Q: My target is a CRM domain-containing protein from Thermoprotei: MSKKLKELKKYCQQRKPDVRIGKAGISEGILKEIDRRLEEQGIVKVKILKAAFNVEKKDRFQIAKEVAEKLGAVLVEVRGKTFTVYREKRARRKNLKPVRE

My starting binder is a nanobody: EVQLVESGGGVVQPGGSLRLSCAASGFAVSENTMYWYRQAAGIERELIASIGSLGYYYYVDSVKGRFTISRDNSENTMYLQMNSLRAEDTGLYYCTAQLGVGSGPDGRIFNNYWGQGTLVTVSS

Structure prediction before any mutation:
Amino acid sequence: MSKKLKELKKYCQQRKPDVRIGKAGISEGILKEIDRRLEEQGIVKVKILKAAFNVEKKDRFQIAKEVAEKLGAVLVEVRGKTFTVYREKRARRKNLKPVRE
Amino acid sequence: EVQLVESGGGVVQPGGSLRLSCAASGFAVSENTMYWYRQAAGIERELIASIGSLGYYYYVDSVKGRFTISRDNSENTMYLQMNSLRAEDTGLYYCTAQLGVGSGPDGRIFNNYWGQGTLVTVSS
């Protein structure tokens, strides 16, 4: 299967989280931030803070799945209280998920 | 063994409709996020729609209102209903599935599996 995905997983395991989900939970704001970073770099590592678990009342897998599904992203890994999502960029940058629709 | 088999592609005129199928084996479509991608000649493939196990749907702008992703759990099959087809929709359509591999108490790794594709041609 995808060699690119396997290499991306390896790369992401070695870096600090790009984004943190906190007391606002899976908010429109955090989803827009993750979406923006997915468009810029293709892959985003997310940390789930304790406050997010308290607010969402969901486990790490449920939170990760919800974020990935809402953004059309591929869930790469869930590890500890972090997860990594990936979305393949097209050659044309403007082929992005529309935020306003 | 995980397998995805696309079918339902063909030649249609602009404005026509097609229904693509993705028959899955080796996993349950209801429990995993599944995707449709397409690839036109000379262009990198693009995500067009997804359906998740939590019930969230995603569509790119170019297909919203025209394409509908769905699944039938009893047949373990995902579908893409394509209406109001345009020449720009011509391409090779792939289904993909995200499955967990290598799981344990502290972590889970996911891989995407791909089908072979079904060709859709929209021409006069």

How does it sit on the target?

A: All structures and outcomes here are computed, and none is confirmed by experiment. Numbering runs sequentially along each chain, without an antibody scheme.

In the binder's CDR2 loop, S53, L54 and Y56 gather around E69 on a target helix. CDR3 lies along a target strand, with R108 and F110 making backbone hydrogen bonds to target V78 and V76. Between these patches, binder Y35 and Q98 rest against target V74.

Q: Would S50R+G52R make a stronger or weaker binder?

A: Much weaker, by prediction. Both small CDR2 residues originally graze the target, S50 at G72 and G52 at E69. The variant has no reliable pose, so its contacts cannot be read. Two arginines may simply be too bulky here. The starting design remains the template, the best so far, on which each round builds.

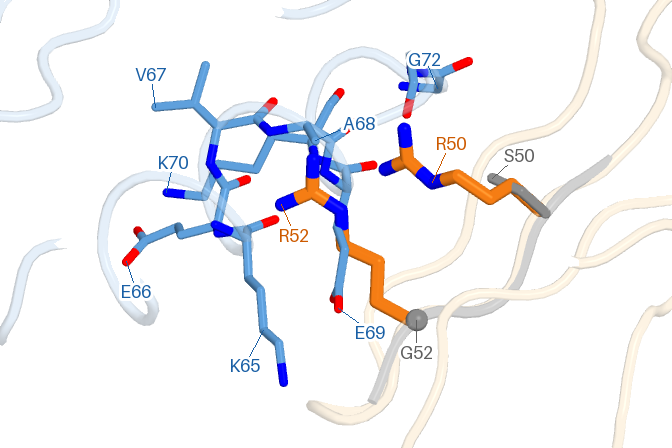
S50R+G52R laid onto the earlier pose near target E69 and G72, with old side chains gray, new ones orange and target residues blue. In every panel, a dashed line is a polar contact in that particular model; the text follows the consensus of the predictions, so the two can differ.

Q: Is G107T+F110Y worth synthesizing if I want tighter binding?

A: Likely yes, as it is predicted to bind better. In CDR3, position 107 gives up light contact with target R60, V78 and R79. F110 lies along target L75 to V78, whereas Y110 meets target L5 in a shifted pose. Several backbone hydrogen bonds disappear, so the contacts do not explain the gain. Both mutations enter the template.

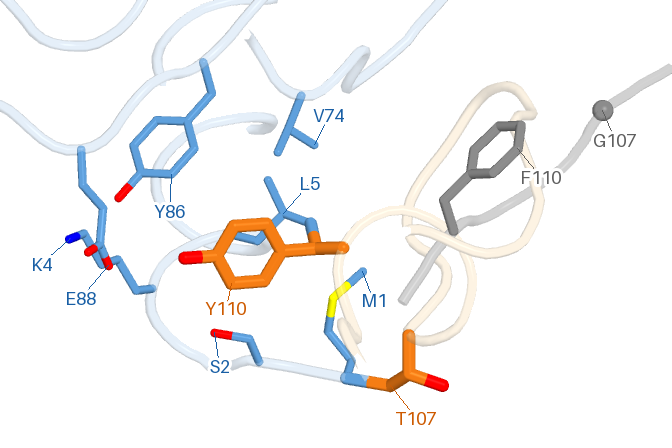
G107T+F110Y near target M1, L5 and V74, with the old binder laid onto the new pose.

Q: Is G55R+Y56K beneficial, detrimental or neutral?

A: Detrimental in the model. Binder Y56 lies against target E66, E69 and K70 and hydrogen-bonds to E66. Lysine keeps only the E69 packing and brings a positive charge near target K70. Binder R55 finds no lasting partner where glycine brushed target E69. Lost packing and repulsion may both contribute.

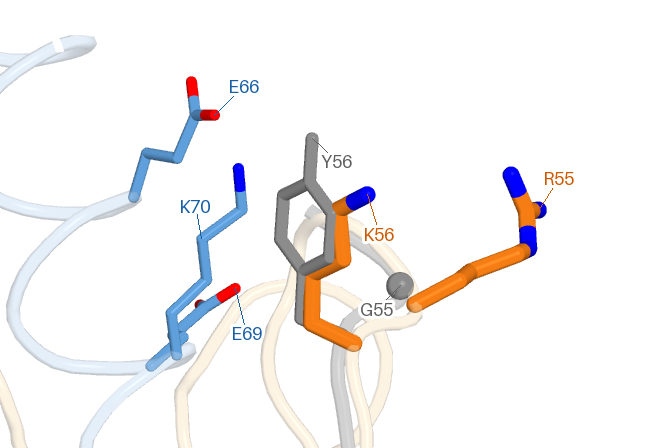
G55R+Y56K with target E66, E69 and K70.

Q: Does G102K strengthen or weaken binding?

A: It strengthens predicted binding and joins the template. Neither glycine nor lysine at this CDR3 position holds a target contact. The pose shifts, however, and binder D106 regains backbone hydrogen bonds to target R60 and G80, suggesting an indirect effect through loop shape.

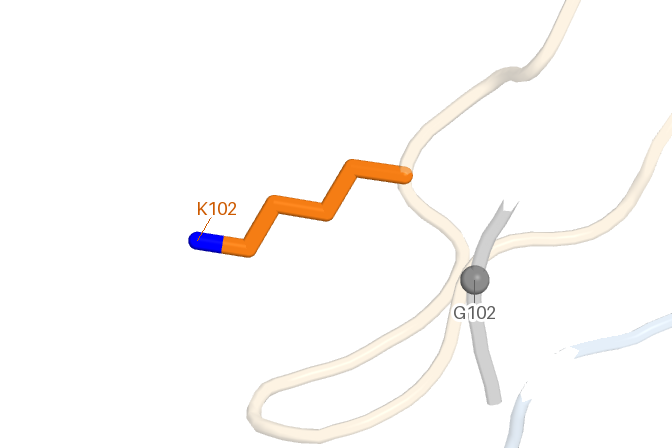
G102K with the old binder laid onto the new pose and no target residue close enough to draw.

Q: Would Y57I be worth making?

A: Probably not, since predicted binding looks unchanged. Neither side chain at this CDR2 position engages the target steadily. Binder S53 loses its hydrogen bond to target K65 without evident cost, and the template keeps Y57.

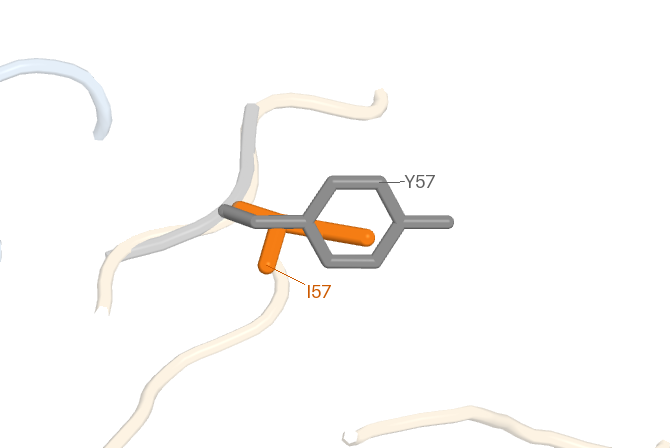
Y57I, with no target residue near enough to show.

Q: Which label fits D106T?

A: Neutral, by prediction, so D106 stays. Both residues bond through their backbone to target R60 and G80, which probably explains the tolerance. Threonine adds a hydrogen bond to the G80 backbone, with no apparent benefit.

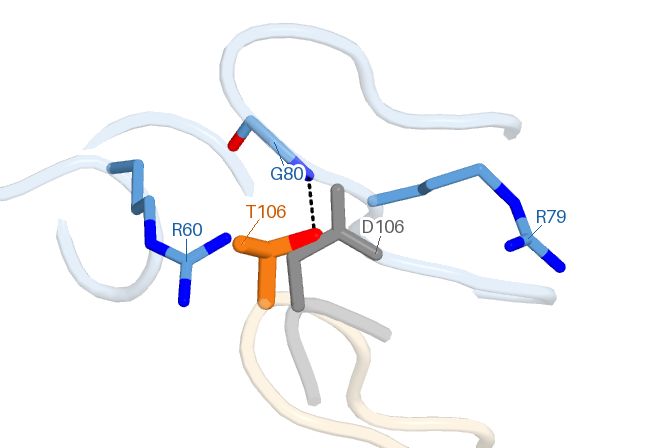
D106T with target R60, R79 and G80.

Q: With L54H, is the binder stronger or weaker?

A: Weaker in the model. Binder L54 spreads across K65, E66 and E69 on the target helix, and its backbone bonds to E69. Histidine retains only K65 as the pose shifts. Leucine plausibly fits better against the nonpolar stems of these charged side chains.

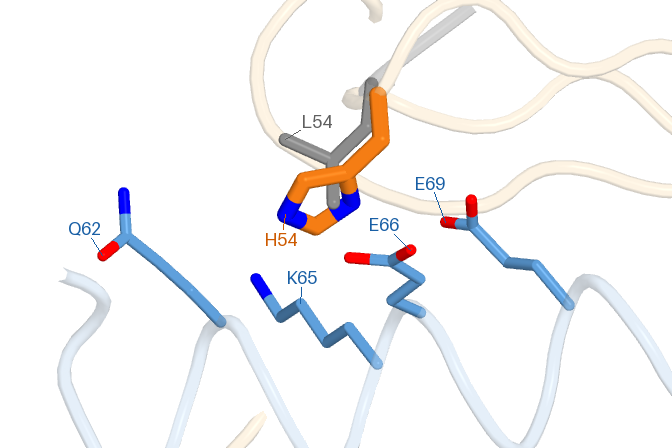
L54H with target Q62, K65, E66 and E69.

Q: Should I synthesize G52M for tighter binding?

A: No, it is expected to bind worse. Methionine presses against target E69 and G72, where glycine only skims E69. But the pose moves, and binder Y58 exchanges its contacts with target L71 and R90 for others. A side chain here seems to displace CDR2, even while adding contacts.

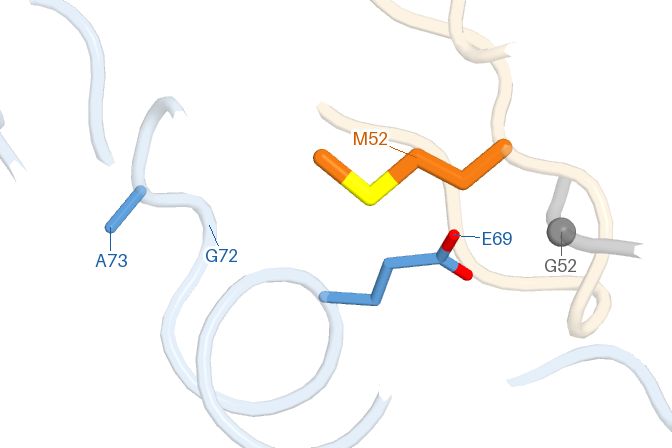
G52M with target E69, G72 and A73.

Q: How would you label Y110H?

A: Strongly detrimental, as predicted binding falls sharply. In the current template, binder Y110 covers target L75, V76 and V78 and pairs with the V76 backbone. Histidine hardly reaches L75 and V76 and loses that bond. This hydrophobic stretch of strand appears to need a larger, less polar ring.

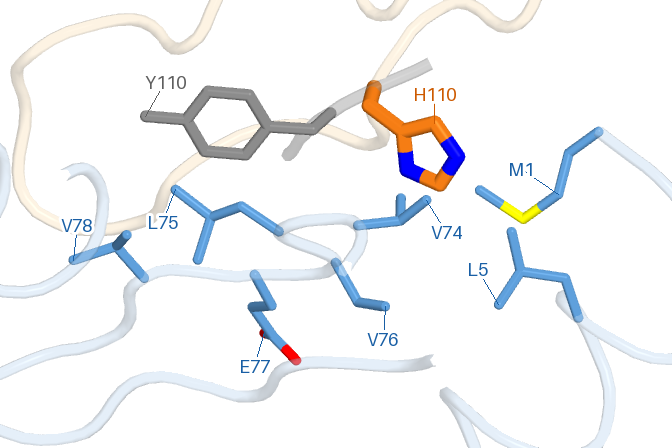
Y110H with target L5 and V74 through V78.

Q: Would you call Y56R stronger or weaker?

A: Weaker, the prediction says. Arginine keeps tyrosine's contacts with target E69 and K70 but loses E66, and its charge sits close to K70. As with lysine earlier, a positive side chain seems a poor substitute for the ring, despite the nearby glutamates.

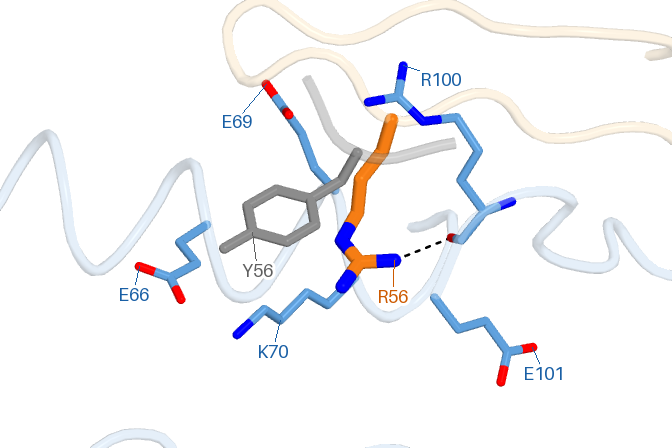
Y56R with target E66, E69 and K70.

Q: Is L54S+R108A worth making?

A: No, modelled binding is worse. Binder S54 gains a hydrogen bond to target E69 but gives up leucine's packing against K65 and E69. Binder A108 keeps the backbone bond to target V78 while losing arginine's contact with target F61. This round cannot separate the two losses.

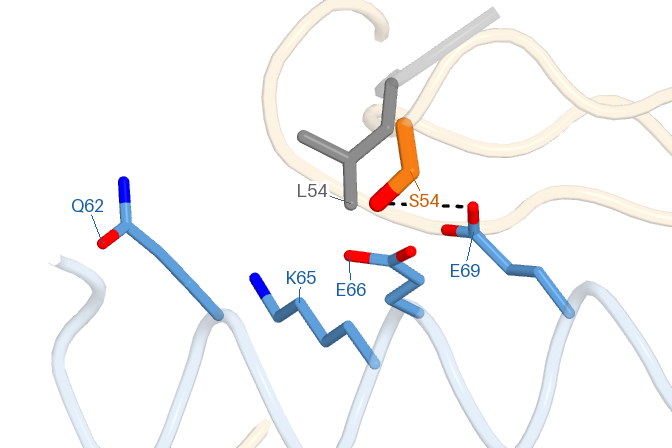
L54S with target Q62, K65, E66 and E69.

Q: Beneficial, detrimental or neutral for L54H+T107M?

A: Strongly detrimental in the prediction. Binder H54 touches target K65 and E66, and hydrogen-bonds to E69 instead of packing against it. Binder T107 now rests on target E77 and R79, while methionine keeps only R79. L54H alone costs less on this same template, so T107M probably adds harm, at least in this pairing.

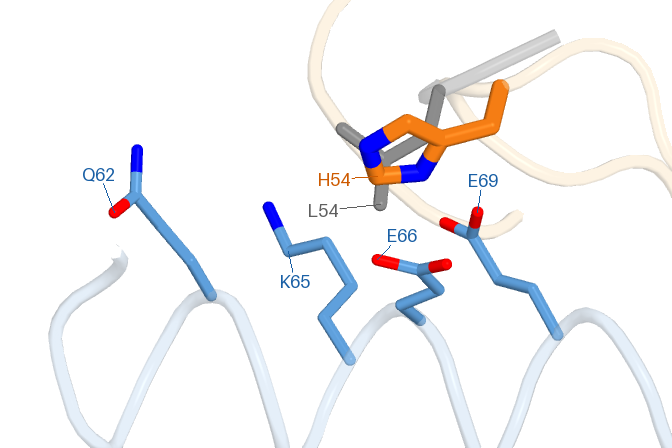
L54H from the paired variant, with target Q62, K65, E66 and E69.

Q: Does Y56L+D106G come out stronger or weaker?

A: Its computed binding is weaker. Binder L56 holds target E69 and K70 but loses E66. Binder G106 preserves the backbone bonds to target R60 and G80, though it no longer packs against G80. Losing the ring fits the earlier results at position 56, but a more flexible CDR3 could also contribute.

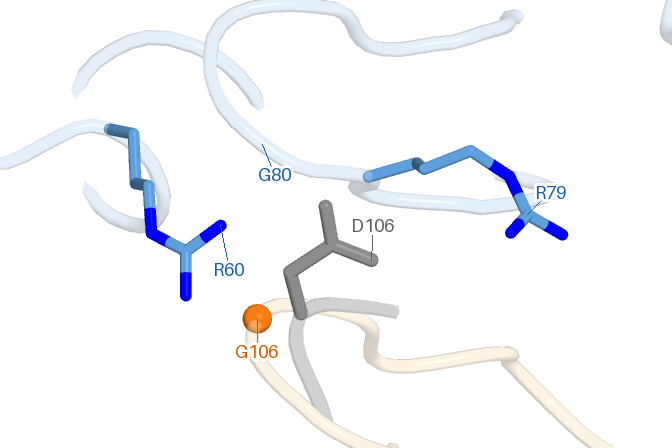
D106G with target R60, R79 and G80.

Q: Does G100L+N112L merit synthesis?

A: Likely yes: predicted binding improves, and both CDR3 mutations enter the template. Binder L112 settles against target V74, which asparagine only grazes, and binder Y35 gains packing on target A73. Position 100 has no stable target contact before or after. Leucine against valine is a plausible hydrophobic gain, though neither mutation is tested alone.

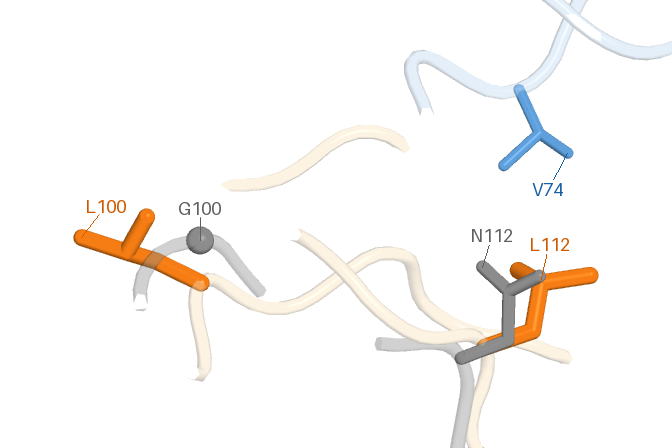
G100L+N112L with target V74.

Q: What label does R108A+N111D get?

A: Neutral in the model, so the template stands. Binder A108 again loses target F61 but keeps the V78 backbone bond. Position 111 trades contact with target M1 for a glancing one with L5. Both original side chains seem dispensable, which points toward L54S as the problem in L54S+R108A, although the template has since changed.

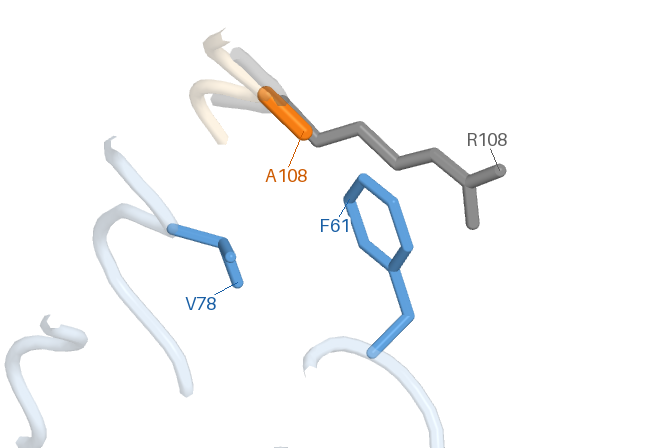
R108A with target F61 and V78.

Q: Would G52Q+L54F bind more strongly or more weakly?

A: Far more weakly, by prediction. Binder Q52 leans on target E69 more than glycine does, while F54 keeps only target K65 of leucine's partners. The backbones of binder 53 and 54 both lose their bonds to E69, suggesting that added bulk pries the loop from the helix.

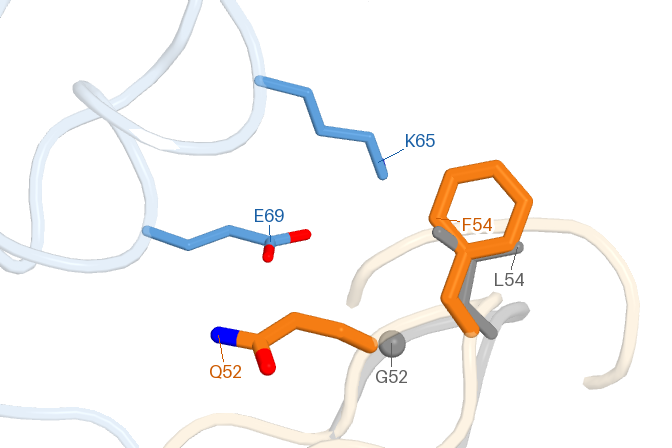
G52Q+L54F near target K65 and E69, with the old binder laid onto the new pose.

Q: Is D106L+L112F worth synthesizing?

A: No, it is predicted to bind worse. Binder 106 still pairs with the backbone of target G80, and 112 still touches target V74. A salt bridge from binder E46 to target R92 disappears, but it also does in the neutral R108A+N111D. The contacts leave this result unexplained.

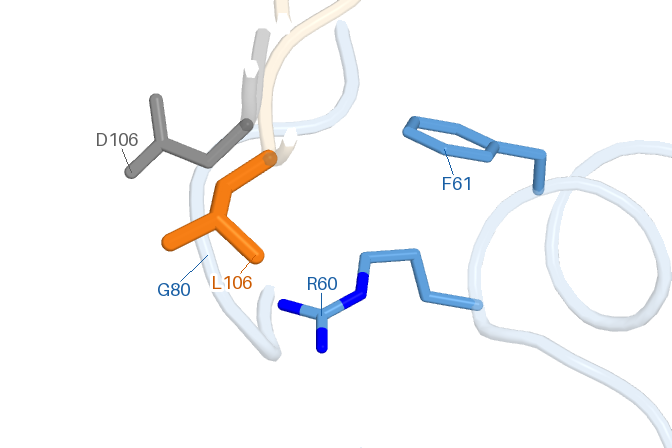
D106L with target R60, F61 and G80.

Q: Is N111A beneficial, detrimental or neutral?

A: Neutral as modelled, and it is not carried forward. Alanine drops asparagine's contact with target M1, and the bridge from binder E46 to target R92 goes too. Neither seems to matter much.

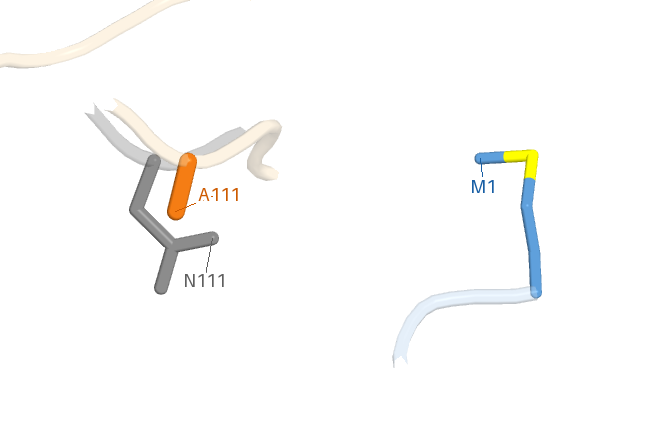
N111A with target M1.

Q: Which design is best overall?

A: The template carrying G100L+G102K+G107T+F110Y+N112L, which is predicted to bind far better than the start and has a confidently modelled interface: EVQLVESGGGVVQPGGSLRLSCAASGFAVSENTMYWYRQAAGIERELIASIGSLGYYYYVDSVKGRFTISRDNSENTMYLQMNSLRAEDTGLYYCTAQLLVKSGPDTRIYNLYWGQGTLVTVSS

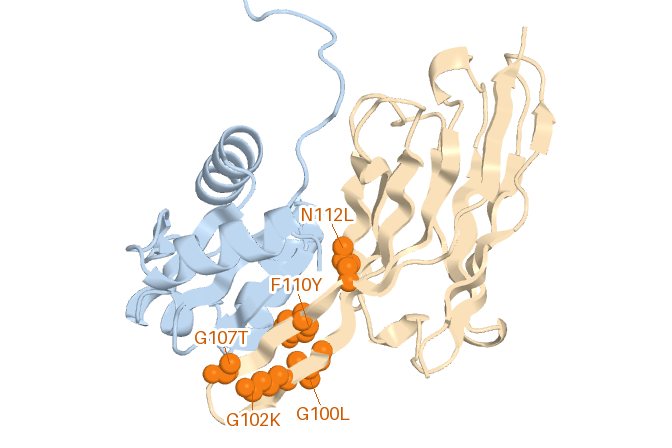
The whole final complex, with the target pale blue, the binder pale orange and side chains that differ from the start as orange spheres.

Q: What does this target want from a binder?

A: At the target helix around E69, the predictions favor a close-fitting CDR2, with glycine at 52, a hydrogen-bonding serine at 53, leucine at 54 and tyrosine at 56. They argue against bulk at 52, polar or aromatic replacements at 54, and positive charge or loss of the ring at 56.

Along the target strand from V74 to V78, they favor backbone pairing with hydrophobic cover. That means a large aromatic ring at binder 110, where histidine does badly, and probably leucine at 112. Binder Y35, Y58 and Q98 hold the middle of the interface, though like S53 they are never varied.

Lysine at binder 102 is favored without a steady contact of its own, while L100 and T107 arrive only in pairs, so their own value is uncertain. Binder 106 and 108 seem to contribute mainly through their backbones and, along with 57 and 111, are predicted to tolerate some change.